# Sequential changes in an antibody Fv against a plasmid stabilization system protein from Planctomycetota

The target is the plasmid stabilization system protein from Planctomycetota; the sequence shown may be one domain of it.

Target sequence: MKIHIKKSARKELMKLPDNILIKTFKTILSLSDNPYPGGFDKVEGKDNQLRLWIDKNYRILYGINSNKDRLDIVAIRHKSEKIYK

Starting antibody Fv, with each chain numbered sequentially from its first residue: VH: EVQLLESGGGLVQPGGSLRLSCAASGFTFMAYQMTWVRQAPGKGLEWVSSISLFGETTYYADSVKGRFTISRDNSKNTLYLQMNSLRAEDTAVYYCAKGTGVGAKSRIFGLWGRGTLVTVSS VL: DIQMTQSPSSLSASVGDRVTITCRASQSISSYLNWYQQKPGKAPKLLIYAASTLQSGVPSRFSGSGSGTDFTLTISSLQPEDFATYYCQQSGSSPPTFGQGTKLEIK

Computed backbone of the complex, before any changes:
Amino acid sequence: MKIHIKKSARKELMKLPDNILIKTFKTILSLSDNPYPGGFDKVEGKDNQLRLWIDKNYRILYGINSNKDRLDIVAIRHKSEKIYK
Amino acid sequence: EVQLLESGGGLVQPGGSLRLSCAASGFTFMAYQMTWVRQAPGKGLEWVSSISLFGETTYYADSVKGRFTISRDNSKNTLYLQMNSLRAEDTAVYYCAKGTGVGAKSRIFGLWGRGTLVTVSS
Amino acid sequence: DIQMTQSPSSLSASVGDRVTITCRASQSISSYLNWYQQKPGKAPKLLIYAASTLQSGVPSRFSGSGSGTDFTLTISSLQPEDFATYYCQQSGSSPPTFGQGTKLEIK
Repeated sequence: MKIHIKKSARKELMKLPDNILIKTFKTILSLSDNPYPGGFDKVEGKDNQLRLWIDKNYRILYGINSNKDRLDIVAIRHKSEKIYK
Repeated sequence: EVQLLESGGGLVQPGGSLRLSCAASGFTFMAYQMTWVRQAPGKGLEWVSSISLFGETTYYADSVKGRFTISRDNSKNTLYLQMNSLRAEDTAVYYCAKGTGVGAKSRIFGLWGRGTLVTVSS
Repeated sequence: DIQMTQSPSSLSASVGDRVTITCRASQSISSYLNWYQQKPGKAPKLLIYAASTLQSGVPSRFSGSGSGTDFTLTISSLQPEDFATYYCQQSGSSPPTFGQGTKLEIK
């Protein structure tokens, strides 16, 4: 799958601790191969939005386009942050 | 295994063009700023160009501005350097290098390729 | 741009010697100074970063010191494999800049 990282998500990536940043990119690559790994969840009230834990403290929000050929990375948030902004 | 491998060097006439590639393996390529550093025969190291994680920002030495274009393809784990309007003083071994982290860490070069030789001569 | 000046340009030494190479920045770079080793025909290898932090896998005979504008690389007891060219490089501001190099030769 093609990977598209939303501009706001790129900004969030650049604020992550280095070890979390590396784990997040590894997760993005894994999701581009299989977007439905163990532990994924659907975001209530948001069509085509999925979430997955990166570490015990961070979540990734992502989606798949209608053609199922592009992975959209929407946000990367600490567990204490609002996930739906 | 973790490595960088440059290719595309060769002999070219002044005013010519050449495209270098750097293939990355064994690490998460898209997580790192990438850099080209060159070394003229018998001379020291000179930074040439760097590119941010997503390719949104590019940086060039004054000596190559307007002639060289750095790019990356994160889907292919490959860094590129398009070199146009080549001059004799561009003759060098070109290394690709991986930075670590952001800010000043992006300018600490912990992993280097073996280099590829570019010779600009009539 | 921050100019980096190494001294000496070359030196000859014997196995077992203590060797010191200096690097001076044209303006303060705090501790954002890195050292590289390069053998003929090979890529540079990172030895020390942040002025004094040893890269993983680098022998403890290598050490770095300094802050601000003046920095030193020390090899406490020179080994045969240490004959190489050494470069300092500042990473504190863009563009990153290298010293001219110090060629260390066997006496």

The binding outcomes below are judgements derived from predicted structures of the complex; neither the structures nor the binding has been measured.

## 1. Heavy-chain V102→K

The change falls in CDR-H3, replacing a small, apolar valine with a long, positively charged lysine. What V102 touches cannot be said, because the starting complex is not modelled with confidence.

The variant is predicted to strengthen binding, and it becomes the template, carrying K102 forward. K102 now lies against target M14 and L21, hydrogen-bonds to the backbone of target L16 and forms a salt bridge with target D18. A likely reason is that lysine offers both an apolar chain for the helix residues and a positive charge for D18, whereas valine has no charge to offer.

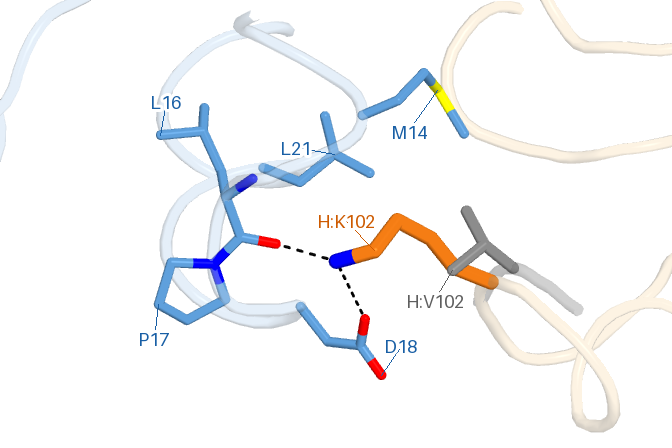
Close-up of heavy-chain V102→K with target residues M14, L16, P17, D18 and L21; the old side chain is gray, the new one orange and the target's residues blue. Here and below, any dashes link polar atoms that lie close in one sampled model; the description keeps to bonds found in a majority of the models.

## 2. Heavy-chain A31→I + Y32→W

Both changes enlarge side chains in CDR-H1. In the template, A31 sits against target F25 and Y32 against target I22, two apolar residues on a target helix.

The modelled interaction gets weaker, so A31 and Y32 stay. The variant's complex is not predicted confidently enough to assign contacts to I31 or W32. One inference is that the added bulk does not fit where the smaller pair already packs, but the two changes are not separated here.

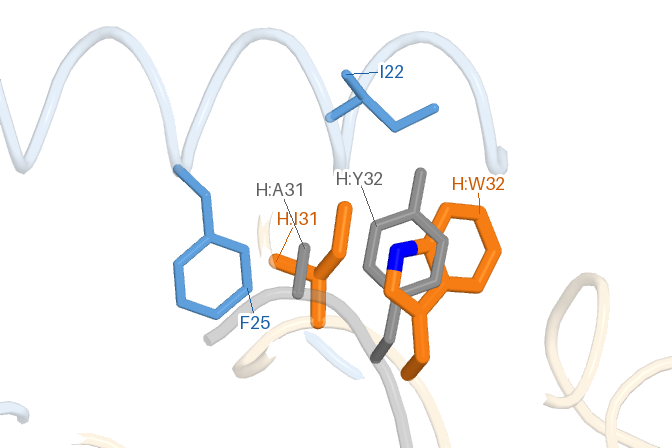
Close-up of heavy-chain A31→I and Y32→W with target residues I22 and F25.

## 3. Heavy-chain K102→I + I108→V

Here the CDR-H3 lysine, with its contacts to target M14, L16, D18 and L21, gives way to an apolar isoleucine. Further along the same loop, I108, which has no steady contact with the target, is trimmed to valine.

This pair is predicted to weaken binding, and the template is unchanged. No reliable placement emerges for either new residue. Isoleucine cannot pair with the negative charge of D18, which probably contributes to the loss, although the I108→V change comes along with it.

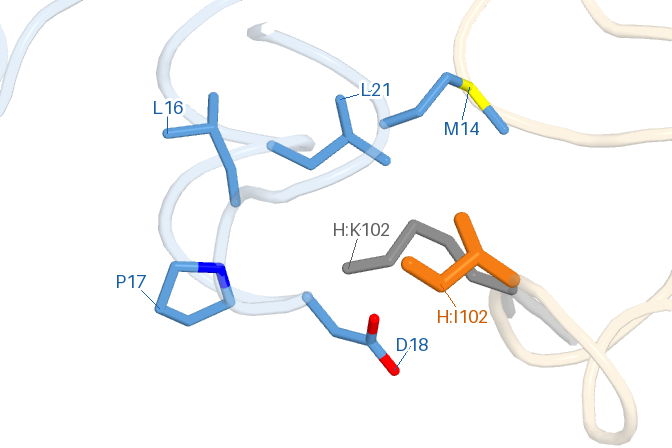
Close-up of heavy-chain K102→I with target residues M14, L16, P17, D18 and L21.

## 4. Heavy-chain M30→F + T58→A

M30, in CDR-H1, packs against target F25 and L29 on a helix. T58, in CDR-H2, makes no steady contact. The variant puts an aromatic ring at position 30 and a smaller, apolar residue at position 58.

The variant is expected to hurt binding, and M30 and T58 are kept. F30 still reaches F25 and gains target I5 on a neighbouring strand, but no longer touches L29; A58 touches nothing steadily. The rigid ring may cover this apolar patch less well than the flexible methionine, though the contribution of T58→A is not isolated.

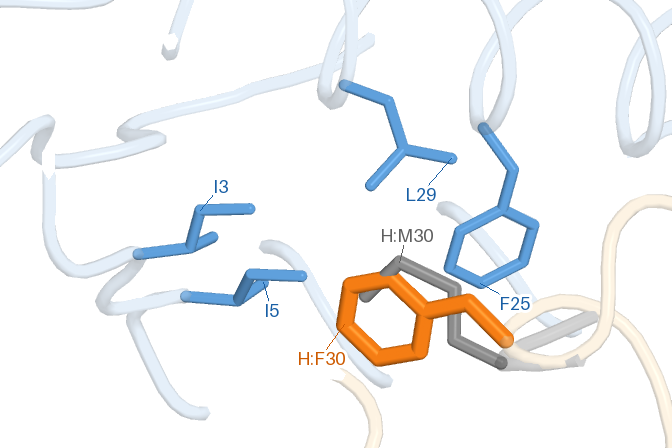
Close-up of heavy-chain M30→F with target residues I3, I5, F25 and L29.

## 5. Heavy-chain T28→I + E56→D

T28, in CDR-H1, rests against target F25. E56, in CDR-H2, has no steady target contact. The first change makes the side chain more apolar; the second shortens an acidic side chain while keeping its negative charge.

The modelled interaction gets much stronger, and both I28 and D56 join the template. I28 now packs against target K26 and L29, while D56 forms a salt bridge with target R10. Nearby, heavy-chain F54 gains contact with target M14 and gives up F25. Extra apolar contact and a new pairing of opposite charges are both plausible contributors, and nothing here divides the gain between them.

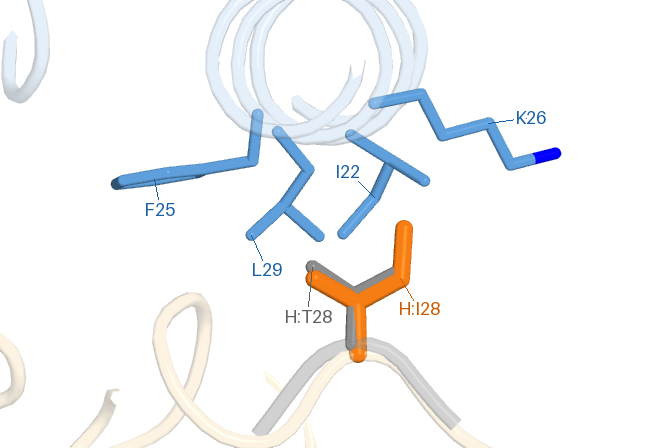
Close-up of heavy-chain T28→I with target residues I22, F25, K26 and L29.

## 6. Heavy-chain D56→I + K102→L

This variant replaces two charged residues with apolar ones. D56 pairs with target R10. K102 packs on target M14 and L21, hydrogen-bonds to the backbone of M14 and L16, and pairs with D18.

Predicted binding drops sharply, and D56 and K102 remain. The model no longer places the complex confidently, so I56 and L102 have no contacts to report. The likely cause is the loss of charges that complement R10 and D18, with the share of each change left open.

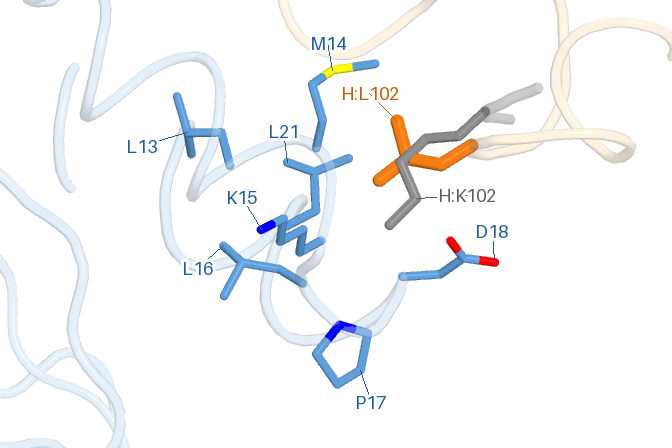
Close-up of heavy-chain K102→L with target residues L13, M14, K15, L16, P17, D18 and L21.

## 7. Heavy-chain D56→V

Only CDR-H2 position 56 changes here. The template's aspartate holds a salt bridge with target R10; valine is of modest size but carries no charge.

The variant is predicted to weaken binding, leaving D56 in place. V56 makes only marginal contact with R10. As this is a single change, the loss can be assigned to it, and the missing negative charge opposite the arginine is the probable reason.

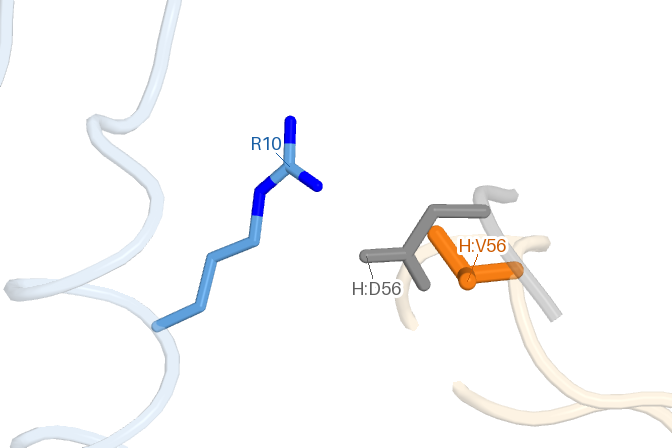
Close-up of heavy-chain D56→V with target residue R10.

## 8. Light-chain T53→S + G92→Y

Attention turns to the light chain: T53 in CDR-L2 becomes a slightly smaller hydroxyl residue, and G92 in CDR-L3 gains a large aromatic side chain. Neither original residue steadily touches the target.

Predicted binding is essentially unchanged, and the template stands without either change. S53 and Y92 also lack steady contacts, which fits the flat result: even a tyrosine adds little if it does not meet the target.

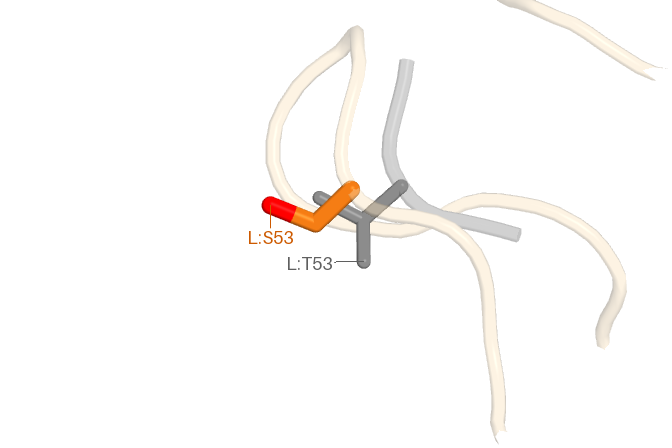
Close-up of light-chain T53→S, with no target residue close enough to be drawn.

## 9. Heavy-chain D56→E + K102→V

Position 56 keeps its negative charge but gets a longer side chain, while position 102 loses its positive charge. The template residues contact target R10 and the M14, L16, D18 and L21 region, respectively.

The modelled interaction gets far weaker, and the template is retained. E56 has no steady contact, and V102 only grazes D18 and L21. Elsewhere, I28 and F54 pick up target F25, while F54 leaves M14. Losing the lysine's charge is a reasonable part of the explanation, but the glutamate changes at the same time.

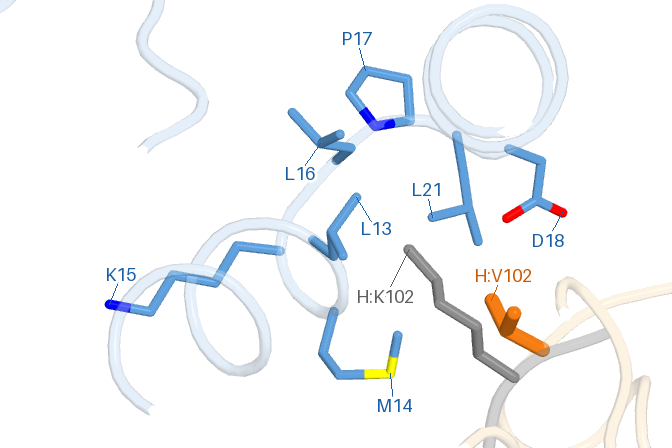
Close-up of heavy-chain K102→V with target residues L13, M14, K15, L16, P17, D18 and L21.

## 10. Heavy-chain F54→M + D56→Y

Both changes are in CDR-H2. F54 packs against target I5, R10, L13 and M14, and D56 pairs with R10. The variant exchanges an aromatic ring for a flexible thioether chain, and an acid for an uncharged aromatic.

This combination is expected to hurt binding badly; F54 and D56 are kept. Without a confident model of the complex, M54 and Y56 cannot be given contacts. Tyrosine lacks the full negative charge that aspartate presents to R10, a probable factor, but the effect of F54→M cannot be separated.

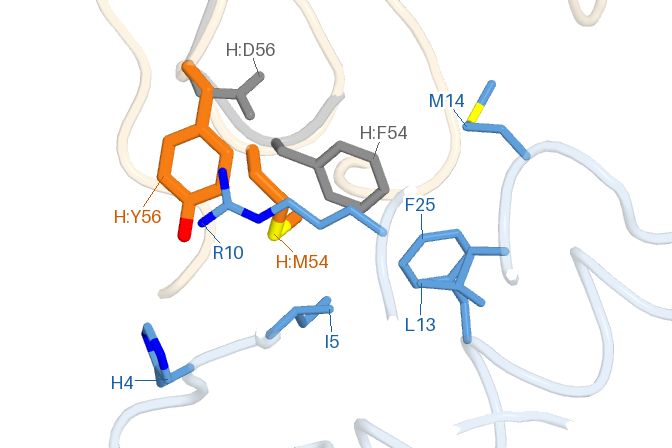
Close-up of heavy-chain F54→M and D56→Y, with the variant laid onto the earlier design's pose and target residues H4, I5, R10, L13, M14 and F25 drawn.

## 11. Heavy-chain Q33→D + light-chain T53→S

Q33, in CDR-H1, is polar and uncharged; the variant makes it acidic. Light-chain T53 again becomes serine. Neither template residue has a steady target contact.

The pair is predicted to strengthen binding, and D33 and light-chain S53 enter the template. Yet neither new residue steadily touches the target, so the contacts do not explain the gain, nor do they show which change brings it.

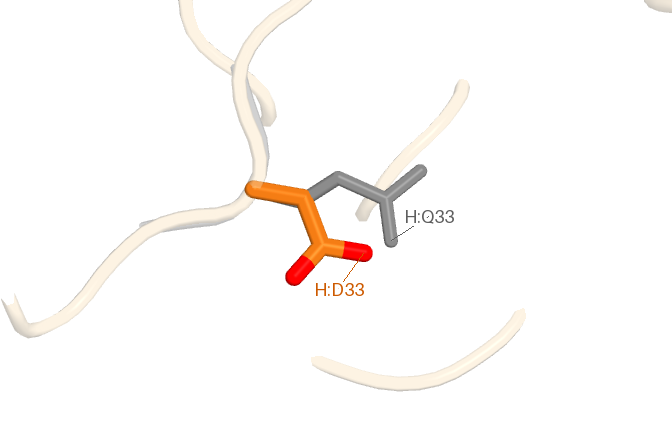
Close-up of heavy-chain Q33→D, with no target residue close enough to be drawn.

## 12. Heavy-chain S52→D + light-chain G92→Y

S52, in CDR-H2, becomes acidic, and G92, in CDR-L3, becomes aromatic. Both template residues lack steady contact with the target.

The modelled interaction holds level, so S52 and G92 stay. D52 and Y92 make no steady contact either, so the new charge and the new ring have no evident partner on the target.

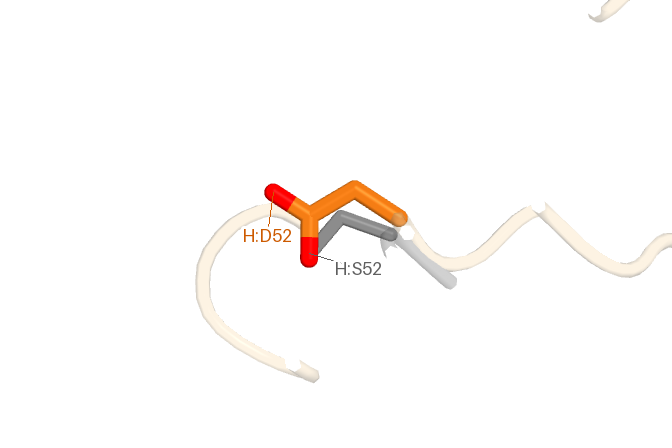
Close-up of heavy-chain S52→D, with no target residue close enough to be drawn.

## 13. Heavy-chain M30→K

In the current template, CDR-H1 residue M30 packs on target I3, F25 and L29, an apolar patch formed by a strand and a helix. Lysine is also long and flexible, but positively charged.

Alone, this change is predicted to weaken binding greatly, and M30 is kept. K30 still packs on F25 and L29 but loses I3. Placing a charge among apolar side chains, without a new salt bridge in return, is the likely penalty.

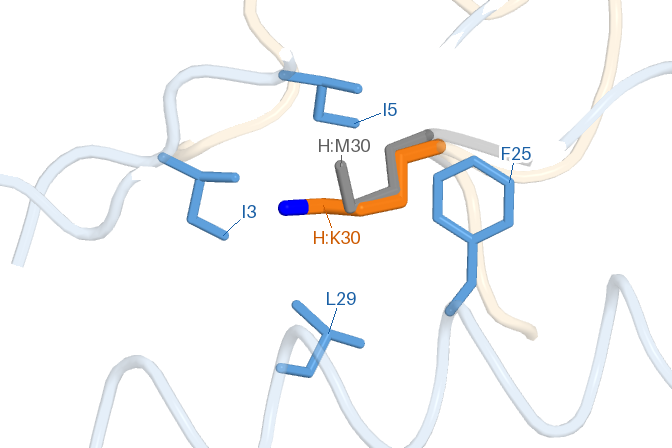
Close-up of heavy-chain M30→K with target residues I3, I5, F25 and L29.

## 14. Heavy-chain T57→S + G99→A

These are two small adjustments, one in CDR-H2 and one in CDR-H3: T57 loses a methyl group and G99 gains one. Neither template residue steadily touches the target.

No real difference in binding is predicted, and the template is unchanged. S57 and A99 likewise make no steady contact, in keeping with the neutral outcome.

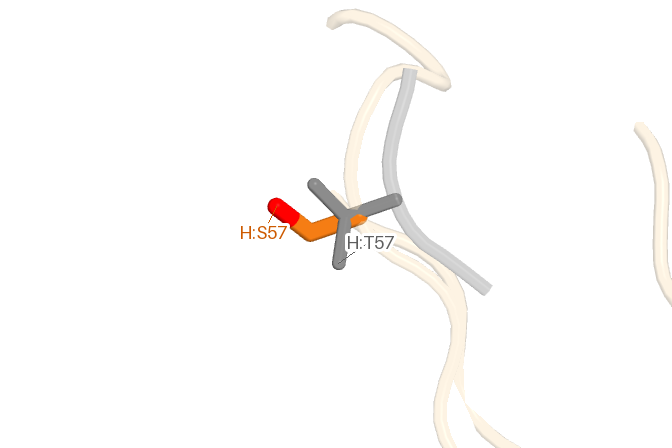
Close-up of heavy-chain T57→S, with no target residue close enough to be drawn.

## 15. Light-chain G92→Y + S94→Y

Two tyrosines are placed in CDR-L3, where neither G92 nor S94 has a steady target contact.

The variant is expected to bind about as well as the template, which is retained. Y92 and Y94 do not engage the target steadily, so their aromatic surface brings no visible benefit.

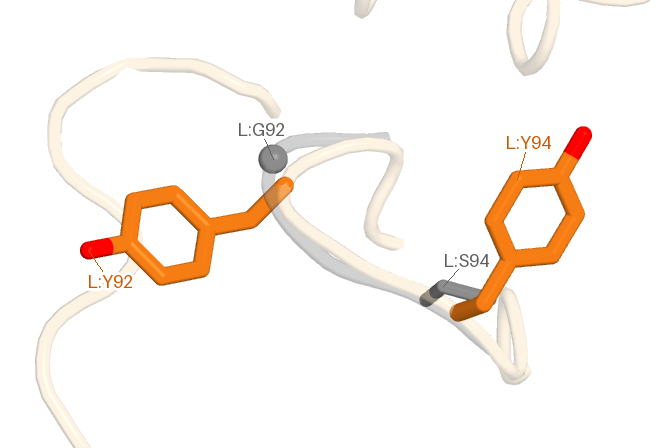
Close-up of light-chain G92→Y and S94→Y, with no target residue close enough to be drawn.

## 16. Heavy-chain D56→E + light-chain G92→Y

D56, paired with target R10, is lengthened to glutamate with its charge intact. G92, without steady target contact, becomes tyrosine.

The modelled interaction gets weaker, and D56 and G92 stay. E56 actually keeps the salt bridge and also packs on R10, while Y92 touches nothing steadily. Elsewhere, F54 gains target F25 and M30 loses I3. The longer acid may disturb neighbouring packing, but the contacts do not settle the matter.

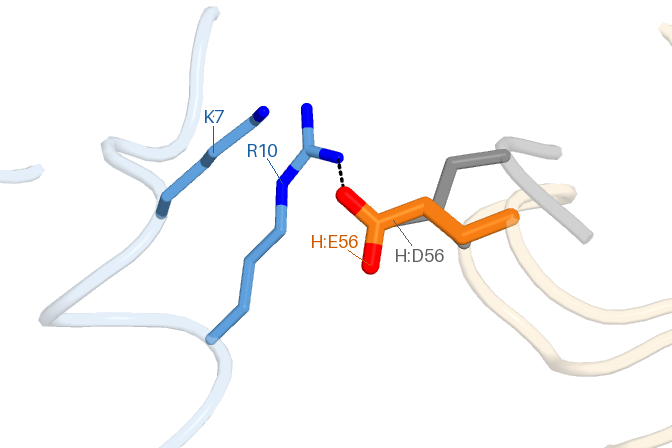
Close-up of heavy-chain D56→E with target residues K7 and R10.

## The best design

The overall best is the variant from section 11. It differs from the start by heavy-chain T28→I, Q33→D, E56→D and V102→K, plus light-chain T53→S. It is predicted to bind far more strongly than the start, in a complex modelled with moderate confidence.

Final antibody Fv: VH: EVQLLESGGGLVQPGGSLRLSCAASGFIFMAYDMTWVRQAPGKGLEWVSSISLFGDTTYYADSVKGRFTISRDNSKNTLYLQMNSLRAEDTAVYYCAKGTGKGAKSRIFGLWGRGTLVTVSS VL: DIQMTQSPSSLSASVGDRVTITCRASQSISSYLNWYQQKPGKAPKLLIYAASSLQSGVPSRFSGSGSGTDFTLTISSLQPEDFATYYCQQSGSSPPTFGQGTKLEIK

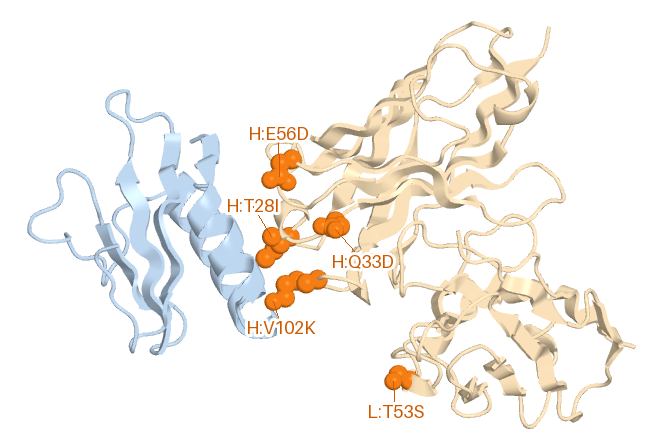
The whole final complex, with the target pale blue, the binder pale orange and the side chains that differ from the start shown as orange spheres.

## What this target wants from a binder

The predictions favor a heavy-chain interface that joins apolar packing to well-placed charges. At position 102, they favor lysine, which packs on target M14 and L21 and pairs with D18. Lysine beats valine when changed alone; isoleucine, leucine and valine also fare worse later, though always alongside another change. K105 adds a second modelled salt bridge to D18.

Position 56 favors aspartate opposite target R10. Valine alone is worse, and isoleucine and tyrosine fail in combinations. Glutamate also does worse in combinations, even when it keeps the salt bridge, so charge alone may not be enough.

Position 30 favors an uncharged, flexible methionine against target I3, F25 and L29. Lysine is clearly disfavored there, and phenylalanine probably so. Around it, I28, A31, Y32, L53 and F54 complete the apolar contacts; enlarging A31 and Y32 together, or replacing F54 alongside D56, is predicted to cost binding.

The light-chain positions tried have no steady contact with the target, and adding tyrosines at 92 and 94 brings no predicted gain. D33 and light-chain S53 arrive together with an improvement that remains unexplained. The predictions therefore favor protecting the heavy-chain contacts, matching charge to R10 and D18, and keeping charge out of the apolar patch around F25.